Target, a heavy-metal-associated domain-containing protein from an unclassified Bartonella: MSENADIVFRVADMTCGHCVKSVTNAIVEALPNAIVKADVASHLVTVSGTQDAAKVKQAIIDADYTPEAV

Starting design, a 91-residue minibinder: SKEEILDAVKRVIKEARDKNFEETFKLIYNTFLDKFKELFPNLSEEEVEEILIEFAIAMIADLDLHKEGRISEETVVRRMRRFFLEELAAN

Structure prediction before any mutation:
Amino acid sequence: MSENADIVFRVADMTCGHCVKSVTNAIVEALPNAIVKADVASHLVTVSGTQDAAKVKQAIIDADYTPEAV
Amino acid sequence: SKEEILDAVKRVIKEARDKNFEETFKLIYNTFLDKFKELFPNLSEEEVEEILIEFAIAMIADLDLHKEGRISEETVVRRMRRFFLEELAAN
């Protein structure tokens, strides 16, 4: 079986509950089939349902946040 | 008005520089309560207060990042504007 790896970014400036909502909304708008798990405590954004890491990264940037590849 | 809210965000950034969490929360709450009532006229006072509390917590988090030099004043303004537009769309 093929392994489907999630796309993971660290977003250190995502520090509040509403920030999670903004980042999630931006990703889903860009990639409607994406499933987003964002965690403030770890600053990690994990995205499944897509392989387009560049588009995920750009969506986070467009929401005014700073993604780093993990 | 939207312009009044953005101007108020800029004033709070300046005034909050030397304030602790509780002082900053009170500043934001008092600065924005009437403005939020104007912009969400179909919501109850309780519903407006819930949005305002969430706004204040989000703004304090961004102000802390700004004081640490991690994000610019412009970024704080843009993020708080986005909060605002998202809540208008939802309500």

The site on the target combines helical residues (His18, Cys19, Lys21, Ser22, Asn25, Ala26, Asp62 and Ala63) with loop residues (Ala12, Asp13, Thr15, Cys16, Asp64 and Tyr65). The binder faces it mainly with helices 3 and 4. All structures and binding changes here come from computational prediction, and none is measured. Each candidate is made from the current lead, the best design up to that point, and compared with it.

Problem. In the starting design, binder Arg79 on helix 4 forms a salt bridge with target Asp13, hydrogen-bonds to the backbone of Asp13 and Asp64, and rests against Tyr65. Binder Arg82 pairs with target Asp64, bonds to the backbone of Asp62 and Ala63, and lies against Ala63. How does p.Arg79Phe/p.Arg82Lys fare?

Solution. The candidate is predicted to bind far worse, with no reliable placement on the target. Phenylalanine has no charge and lysine offers fewer hydrogen bonds than arginine, so the polar network probably suffers, though neither edit can be blamed alone.

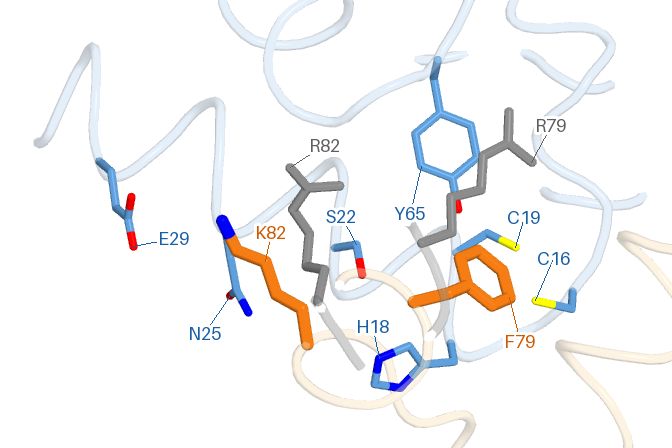
The p.Arg79Phe/p.Arg82Lys candidate laid onto the earlier pose, with old side chains in gray, new ones in orange, and target residues including His18, Ser22 and Tyr65 in blue. The close-ups each come from a single predicted structure, whose polar contacts are dashed; a bond that most other predictions lack is treated as absent in the text.

Problem. Binder Glu54, on helix 3, hydrogen-bonds to target His18. What follows from p.Glu54Tyr?

Solution. The edit is predicted to be damaging, and the modelled complex is too uncertain to assign contacts. A bulky, neutral ring may be unable to meet the histidine as the flexible carboxylate does.

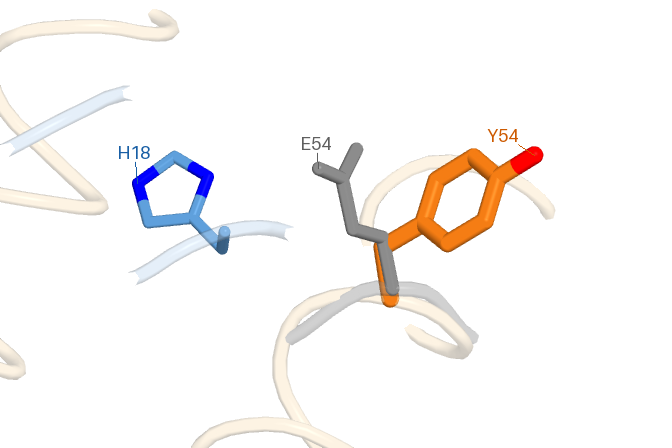
The edit p.Glu54Tyr beside target His18.

Problem. Binder Leu65, also on helix 3, sits against target Asp13 and Thr15. What does p.Leu65Glu do?

Solution. Predicted binding is far worse, and no dependable arrangement emerges. A likely reason is that glutamate replaces a nonpolar surface with a negative charge next to the target's acidic Asp13.

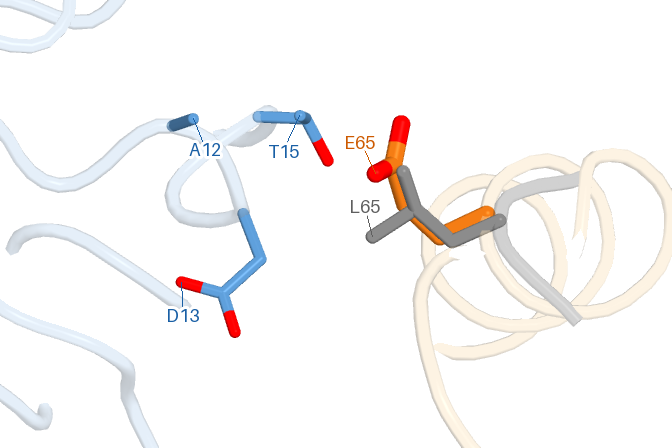
The edit p.Leu65Glu with target Ala12, Asp13 and Thr15.

Problem. Binder Leu65 covers target Asp13 and Thr15, while binder Phe83 on helix 4 leans on target His18. What is the effect of p.Leu65Met/p.Phe83Pro?

Solution. The pair is predicted to be severely damaging and leaves the binding mode unresolved. Proline removes the aromatic ring and tends to break helices, which makes it a natural suspect, but its effect is not separated from that of methionine.

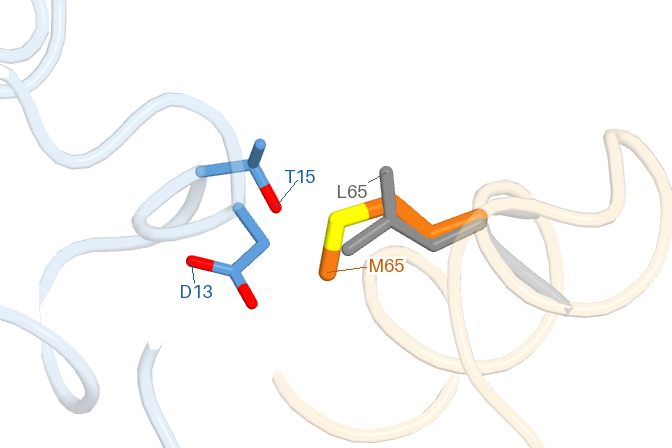
The p.Leu65Met edit laid onto the earlier pose, near target Asp13 and Thr15.

Problem. Binder Arg78, on helix 4, lies against target Asp64 and forms a salt bridge with it. With binder Leu65 still on target Asp13 and Thr15, how does p.Leu65Met/p.Arg78Asp compare?

Solution. This candidate is predicted to bind much worse, without a trustworthy docked structure. Reversing the charge probably repels target Asp64. Methionine is present here too, however, and may share the blame.

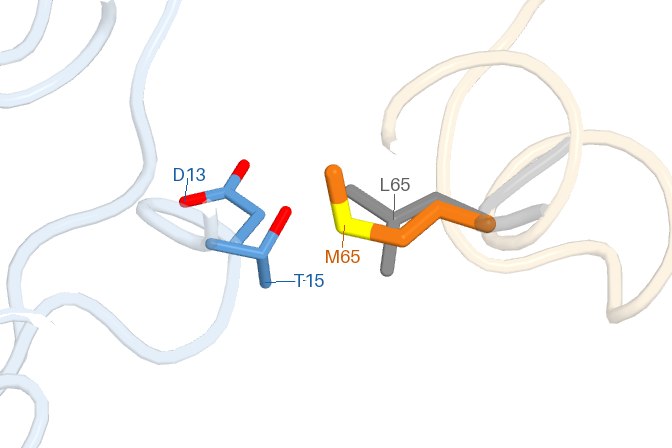
Target Asp13 and Thr15 with this candidate's p.Leu65Met, overlaid on the earlier pose.

Problem. The binder's own Asp64, on helix 3, has no lasting contact with the target. Its Glu86, on helix 4, hydrogen-bonds to target His18 and Ser22 and rests on that serine. What comes of p.Asp64Asn/p.Glu86Ile?

Solution. Together the edits are predicted to be advantageous, and both enter the current lead. Binder Ile86 nestles against target His18, Lys21 and Ser22. Elsewhere, binder Glu54 gains packing with target His18 and a salt bridge to Lys21, and binder Glu87 gains a hydrogen bond to target His18. A nonpolar side chain may suit the histidine ring and the lysine's carbon chain, although the two edits cannot be credited separately.

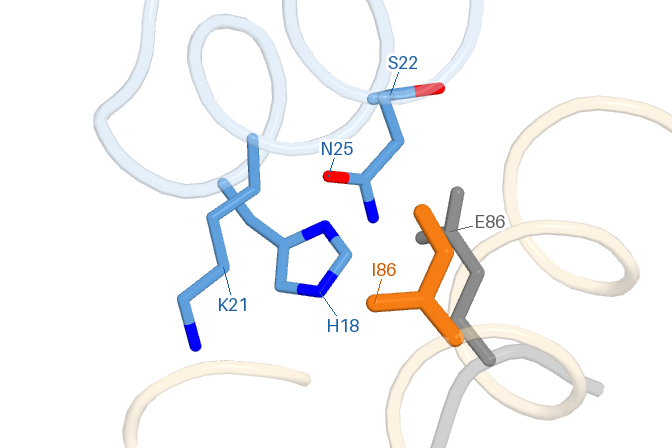
The edit p.Glu86Ile among target His18, Lys21, Ser22 and Asn25.

Problem. Binder Ile86 now contacts target His18, Lys21 and Ser22. What happens with p.Ile86Asn?

Solution. The edit is predicted to be highly damaging, and the binder's position becomes uncertain. Asparagine is roughly similar in size but polar, which suggests that nonpolar packing matters here.

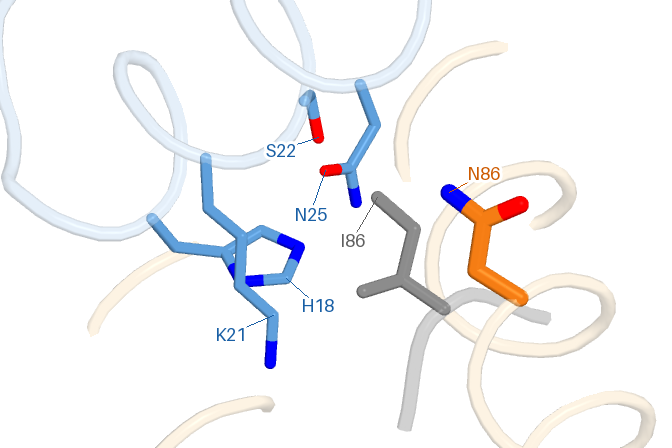
The edit p.Ile86Asn with target His18, Lys21, Ser22 and Asn25.

Problem. Starting again from binder Ile86 against target His18, Lys21 and Ser22, how does p.Ile86Phe fare?

Solution. It is predicted to bind worse. Binder Phe86 meets target Asn25 instead of the isoleucine's partners, and binder Glu87 loses its salt bridge to target Lys21. Being nonpolar is apparently not enough, as the ring seems too large for the same spot.

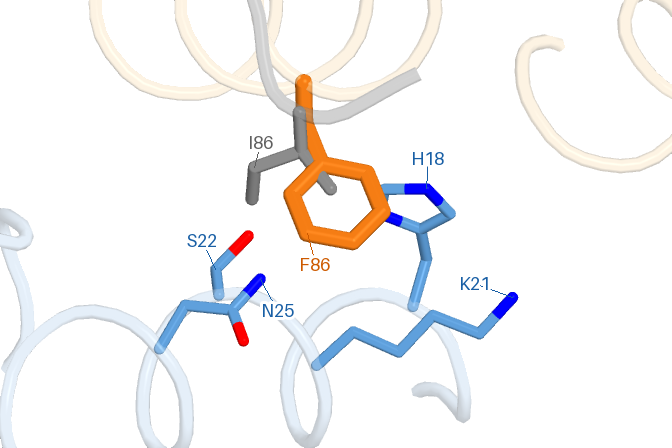
The edit p.Ile86Phe facing target His18, Lys21, Ser22 and Asn25.

Problem. In the current lead, binder Arg79 pairs with target Asp13, bonds to the backbone of target Asp64 and lies on Tyr65. What does p.Arg79Lys do?

Solution. The candidate is predicted to bind far worse, and its contacts cannot be read reliably. Lysine keeps the charge, so the loss points to arginine's flat guanidinium group, which can donate hydrogen bonds in several directions at once.

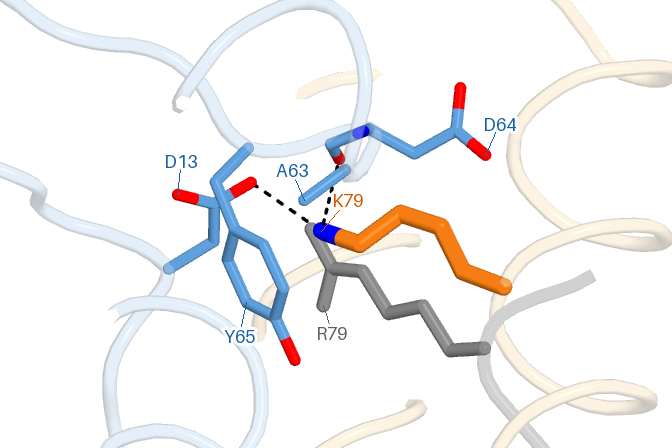
The edit p.Arg79Lys with target Asp13, Ala63, Asp64 and Tyr65.

Problem. Binder Arg78 meets target Asp64 through packing and a salt bridge. What is the result of p.Arg78Tyr?

Solution. Tyrosine is predicted to be very damaging, with no settled binding mode. Its ring could offer packing but cannot form a salt bridge, so a positive charge opposite the aspartate probably matters.

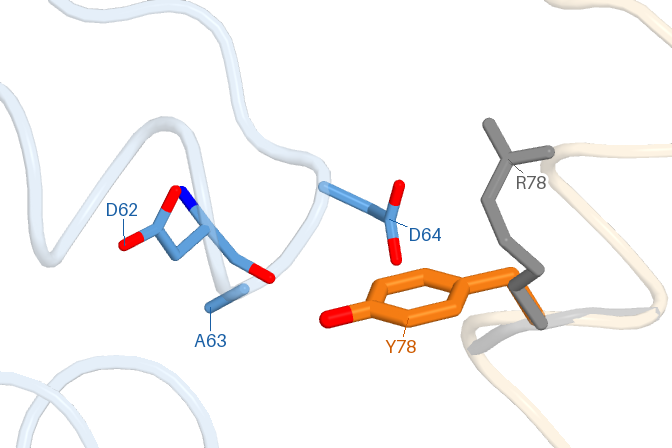
The edit p.Arg78Tyr laid onto the earlier pose, by target Asp62, Ala63 and Asp64.

Problem. Binder Thr75, on helix 4, only grazes target Asp64. How does p.Thr75Val compare?

Solution. This candidate is predicted to bind better and becomes the current lead. Binder Val75 has the same marginal contact with target Asp64, so the contacts do not explain the gain. Swapping a hydroxyl for a methyl might help the binder's own packing.

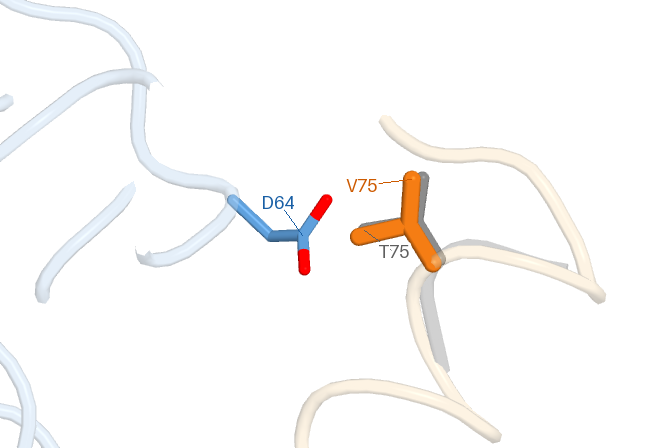
The edit p.Thr75Val near target Asp64.

Problem. Binder Arg79 now bonds to the backbone of target Asp13 and Asp64, pairs with the charge of Asp13, and presses against Asp64 and Tyr65. What does p.Arg79Phe do on its own?

Solution. Much worse binding is predicted, and no credible complex forms. A ring might pack beside target Tyr65, but it cannot replace the polar bonds. This edit could therefore account for the earlier loss with p.Arg79Phe/p.Arg82Lys, though that does not show the lysine to be tolerated.

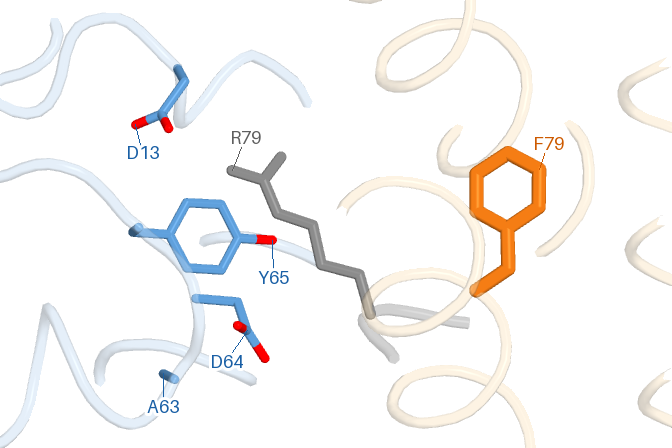
The edit p.Arg79Phe overlaid on the earlier pose, with target Asp13, Asp64 and Tyr65.

Problem. Binder Ala58, on helix 3, makes only glancing contact with target Cys16 and His18. What follows from p.Ala58Gln?

Solution. The edit is predicted to be strongly advantageous and joins the current lead. Binder Gln58 fits against target Cys16 and Cys19 and hydrogen-bonds to His18, while binder Glu54 stops packing against that histidine. The longer side chain seems to fill space that alanine leaves open, bringing a neutral amide within bonding distance.

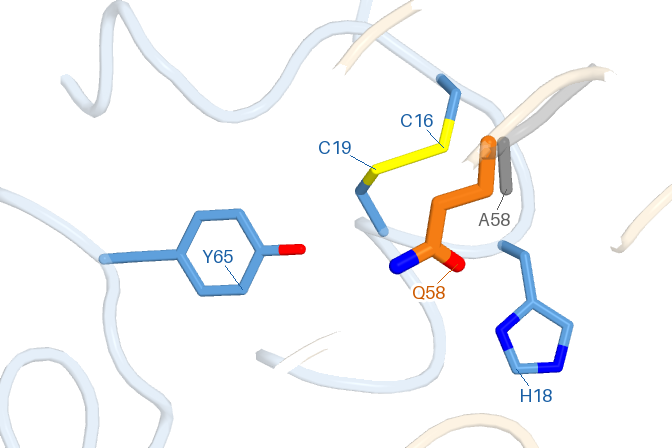
The edit p.Ala58Gln with target Cys16, His18, Cys19 and Tyr65.

Problem. In this lead, binder Arg79 keeps its polar bonds to target Asp13 and Asp64 and its packing with Asp64 and Tyr65. How does p.Arg79Ile fare?

Solution. Isoleucine is predicted to be severely damaging, leaving the docking in doubt. The side chain that suits binder position 86 presumably has little to offer a carboxylate and backbone oxygens.

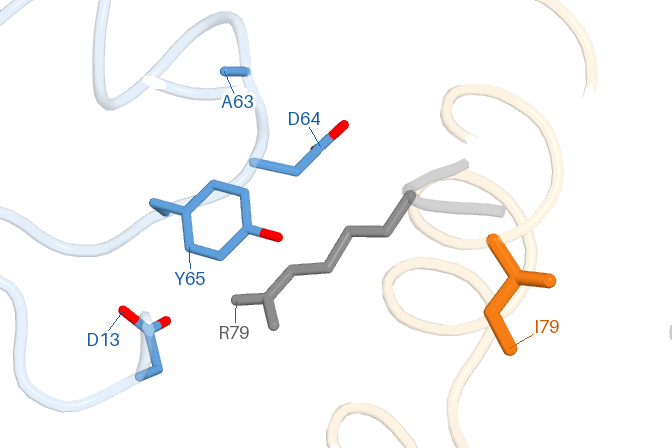
The edit p.Arg79Ile laid onto the earlier pose, beside target Asp13, Asp64 and Tyr65.

Problem. With binder Arg79 spanning target Asp13, Asp64 and Tyr65, what is the effect of p.Arg79Ala?

Solution. The candidate is predicted to bind far worse and cannot be placed with confidence. Alanine favors helices and is unlikely to clash, so the loss probably reflects the missing arginine interactions.

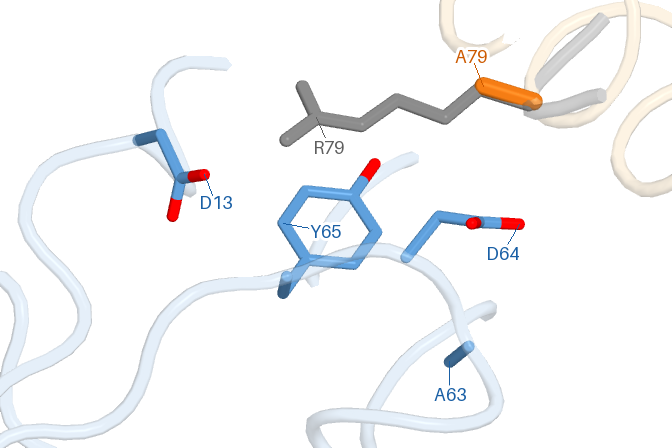
Target Asp13, Asp64 and Tyr65 around p.Arg79Ala, overlaid on the earlier pose.

Problem. Binder Leu65 rests on target Asp13 and Thr15, and binder Ile86 on target His18, Lys21 and Ser22. What comes of p.Leu65His/p.Ile86Val?

Solution. The combination is predicted to be highly damaging, with no well-defined interface. Histidine is more polar than leucine and valine is shorter than isoleucine, so both patches may loosen. The share of each edit is unknown.

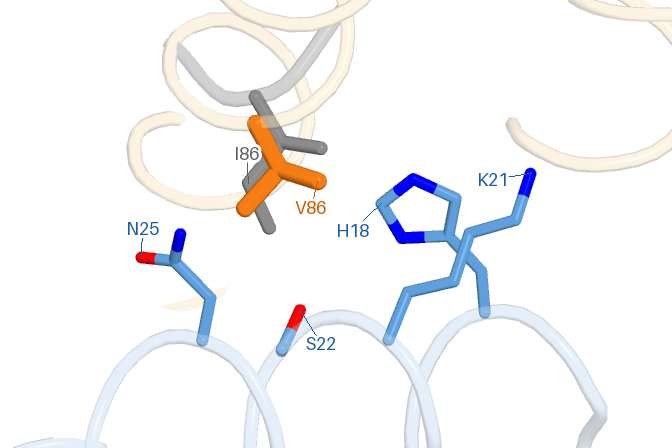
The edit p.Ile86Val with target His18, Lys21, Ser22 and Asn25.

Problem. Binder Arg79 still links target Asp13 with Asp64 and Tyr65. How does p.Arg79Val compare?

Solution. Predicted binding is much worse, and the arrangement of the partners is unclear. Short and nonpolar, valine probably cannot bridge the target's loops, and like every other replacement tried here it lacks the guanidinium group.

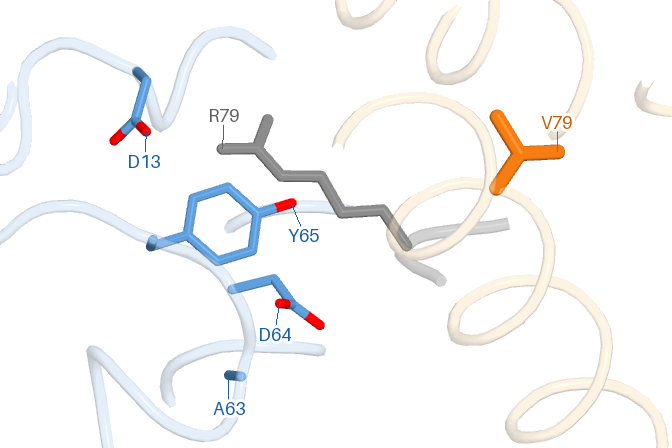
The edit p.Arg79Val laid onto the earlier pose, near target Asp13, Asp64 and Tyr65.

The best design overall carries p.Ala58Gln/p.Asp64Asn/p.Thr75Val/p.Glu86Ile. It is predicted to bind far better than the starting design, and its interface is modelled with confidence.

Final sequence: SKEEILDAVKRVIKEARDKNFEETFKLIYNTFLDKFKELFPNLSEEEVEEILIEFAIQMIADLNLHKEGRISEEVVVRRMRRFFLIELAAN

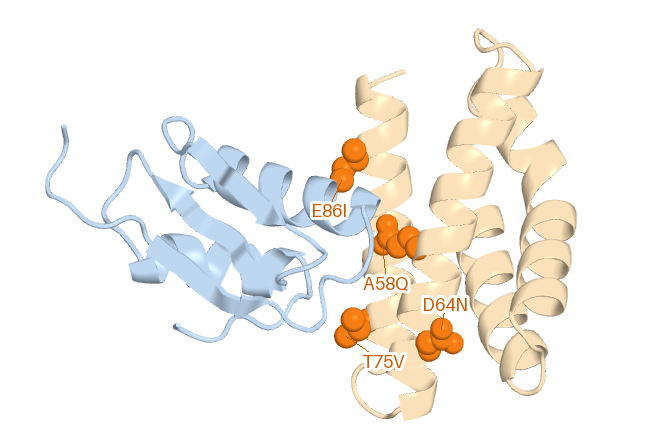
The whole final complex, with the target in pale blue, the binder in pale orange, and side chains that differ from the start as orange spheres.

The predictions favor a binder that meets the target's acidic loops with arginines. Binder Arg79 ties together target Asp13, Asp64 and Tyr65, and no replacement tried is predicted to be tolerated, even lysine. Binder Arg78 adds a salt bridge to target Asp64. Binder Arg82 ends up against target Ser22 and Ala63, but is never edited alone.

Around target His18, the predictions favor close packing supported by polar bonds. On the binder, that means glutamine at 58 to reach the cysteines and the histidine, and isoleucine at 86 in preference to a polar or aromatic residue. Binder Phe83 and Glu87 complete this patch, with the glutamate also pairing with target Lys21. Leucine is the best residue seen at binder position 65, against target Asp13 and Thr15, and valine is favored over threonine at 75 for reasons the contacts leave open.

The predictions argue against giving up binder Arg78 or Arg79, placing an acid opposite target Asp13, or putting tyrosine at binder position 54. Aspartate at 78 and proline at 83 also look unfavorable on chemical grounds, though each appears only alongside another edit.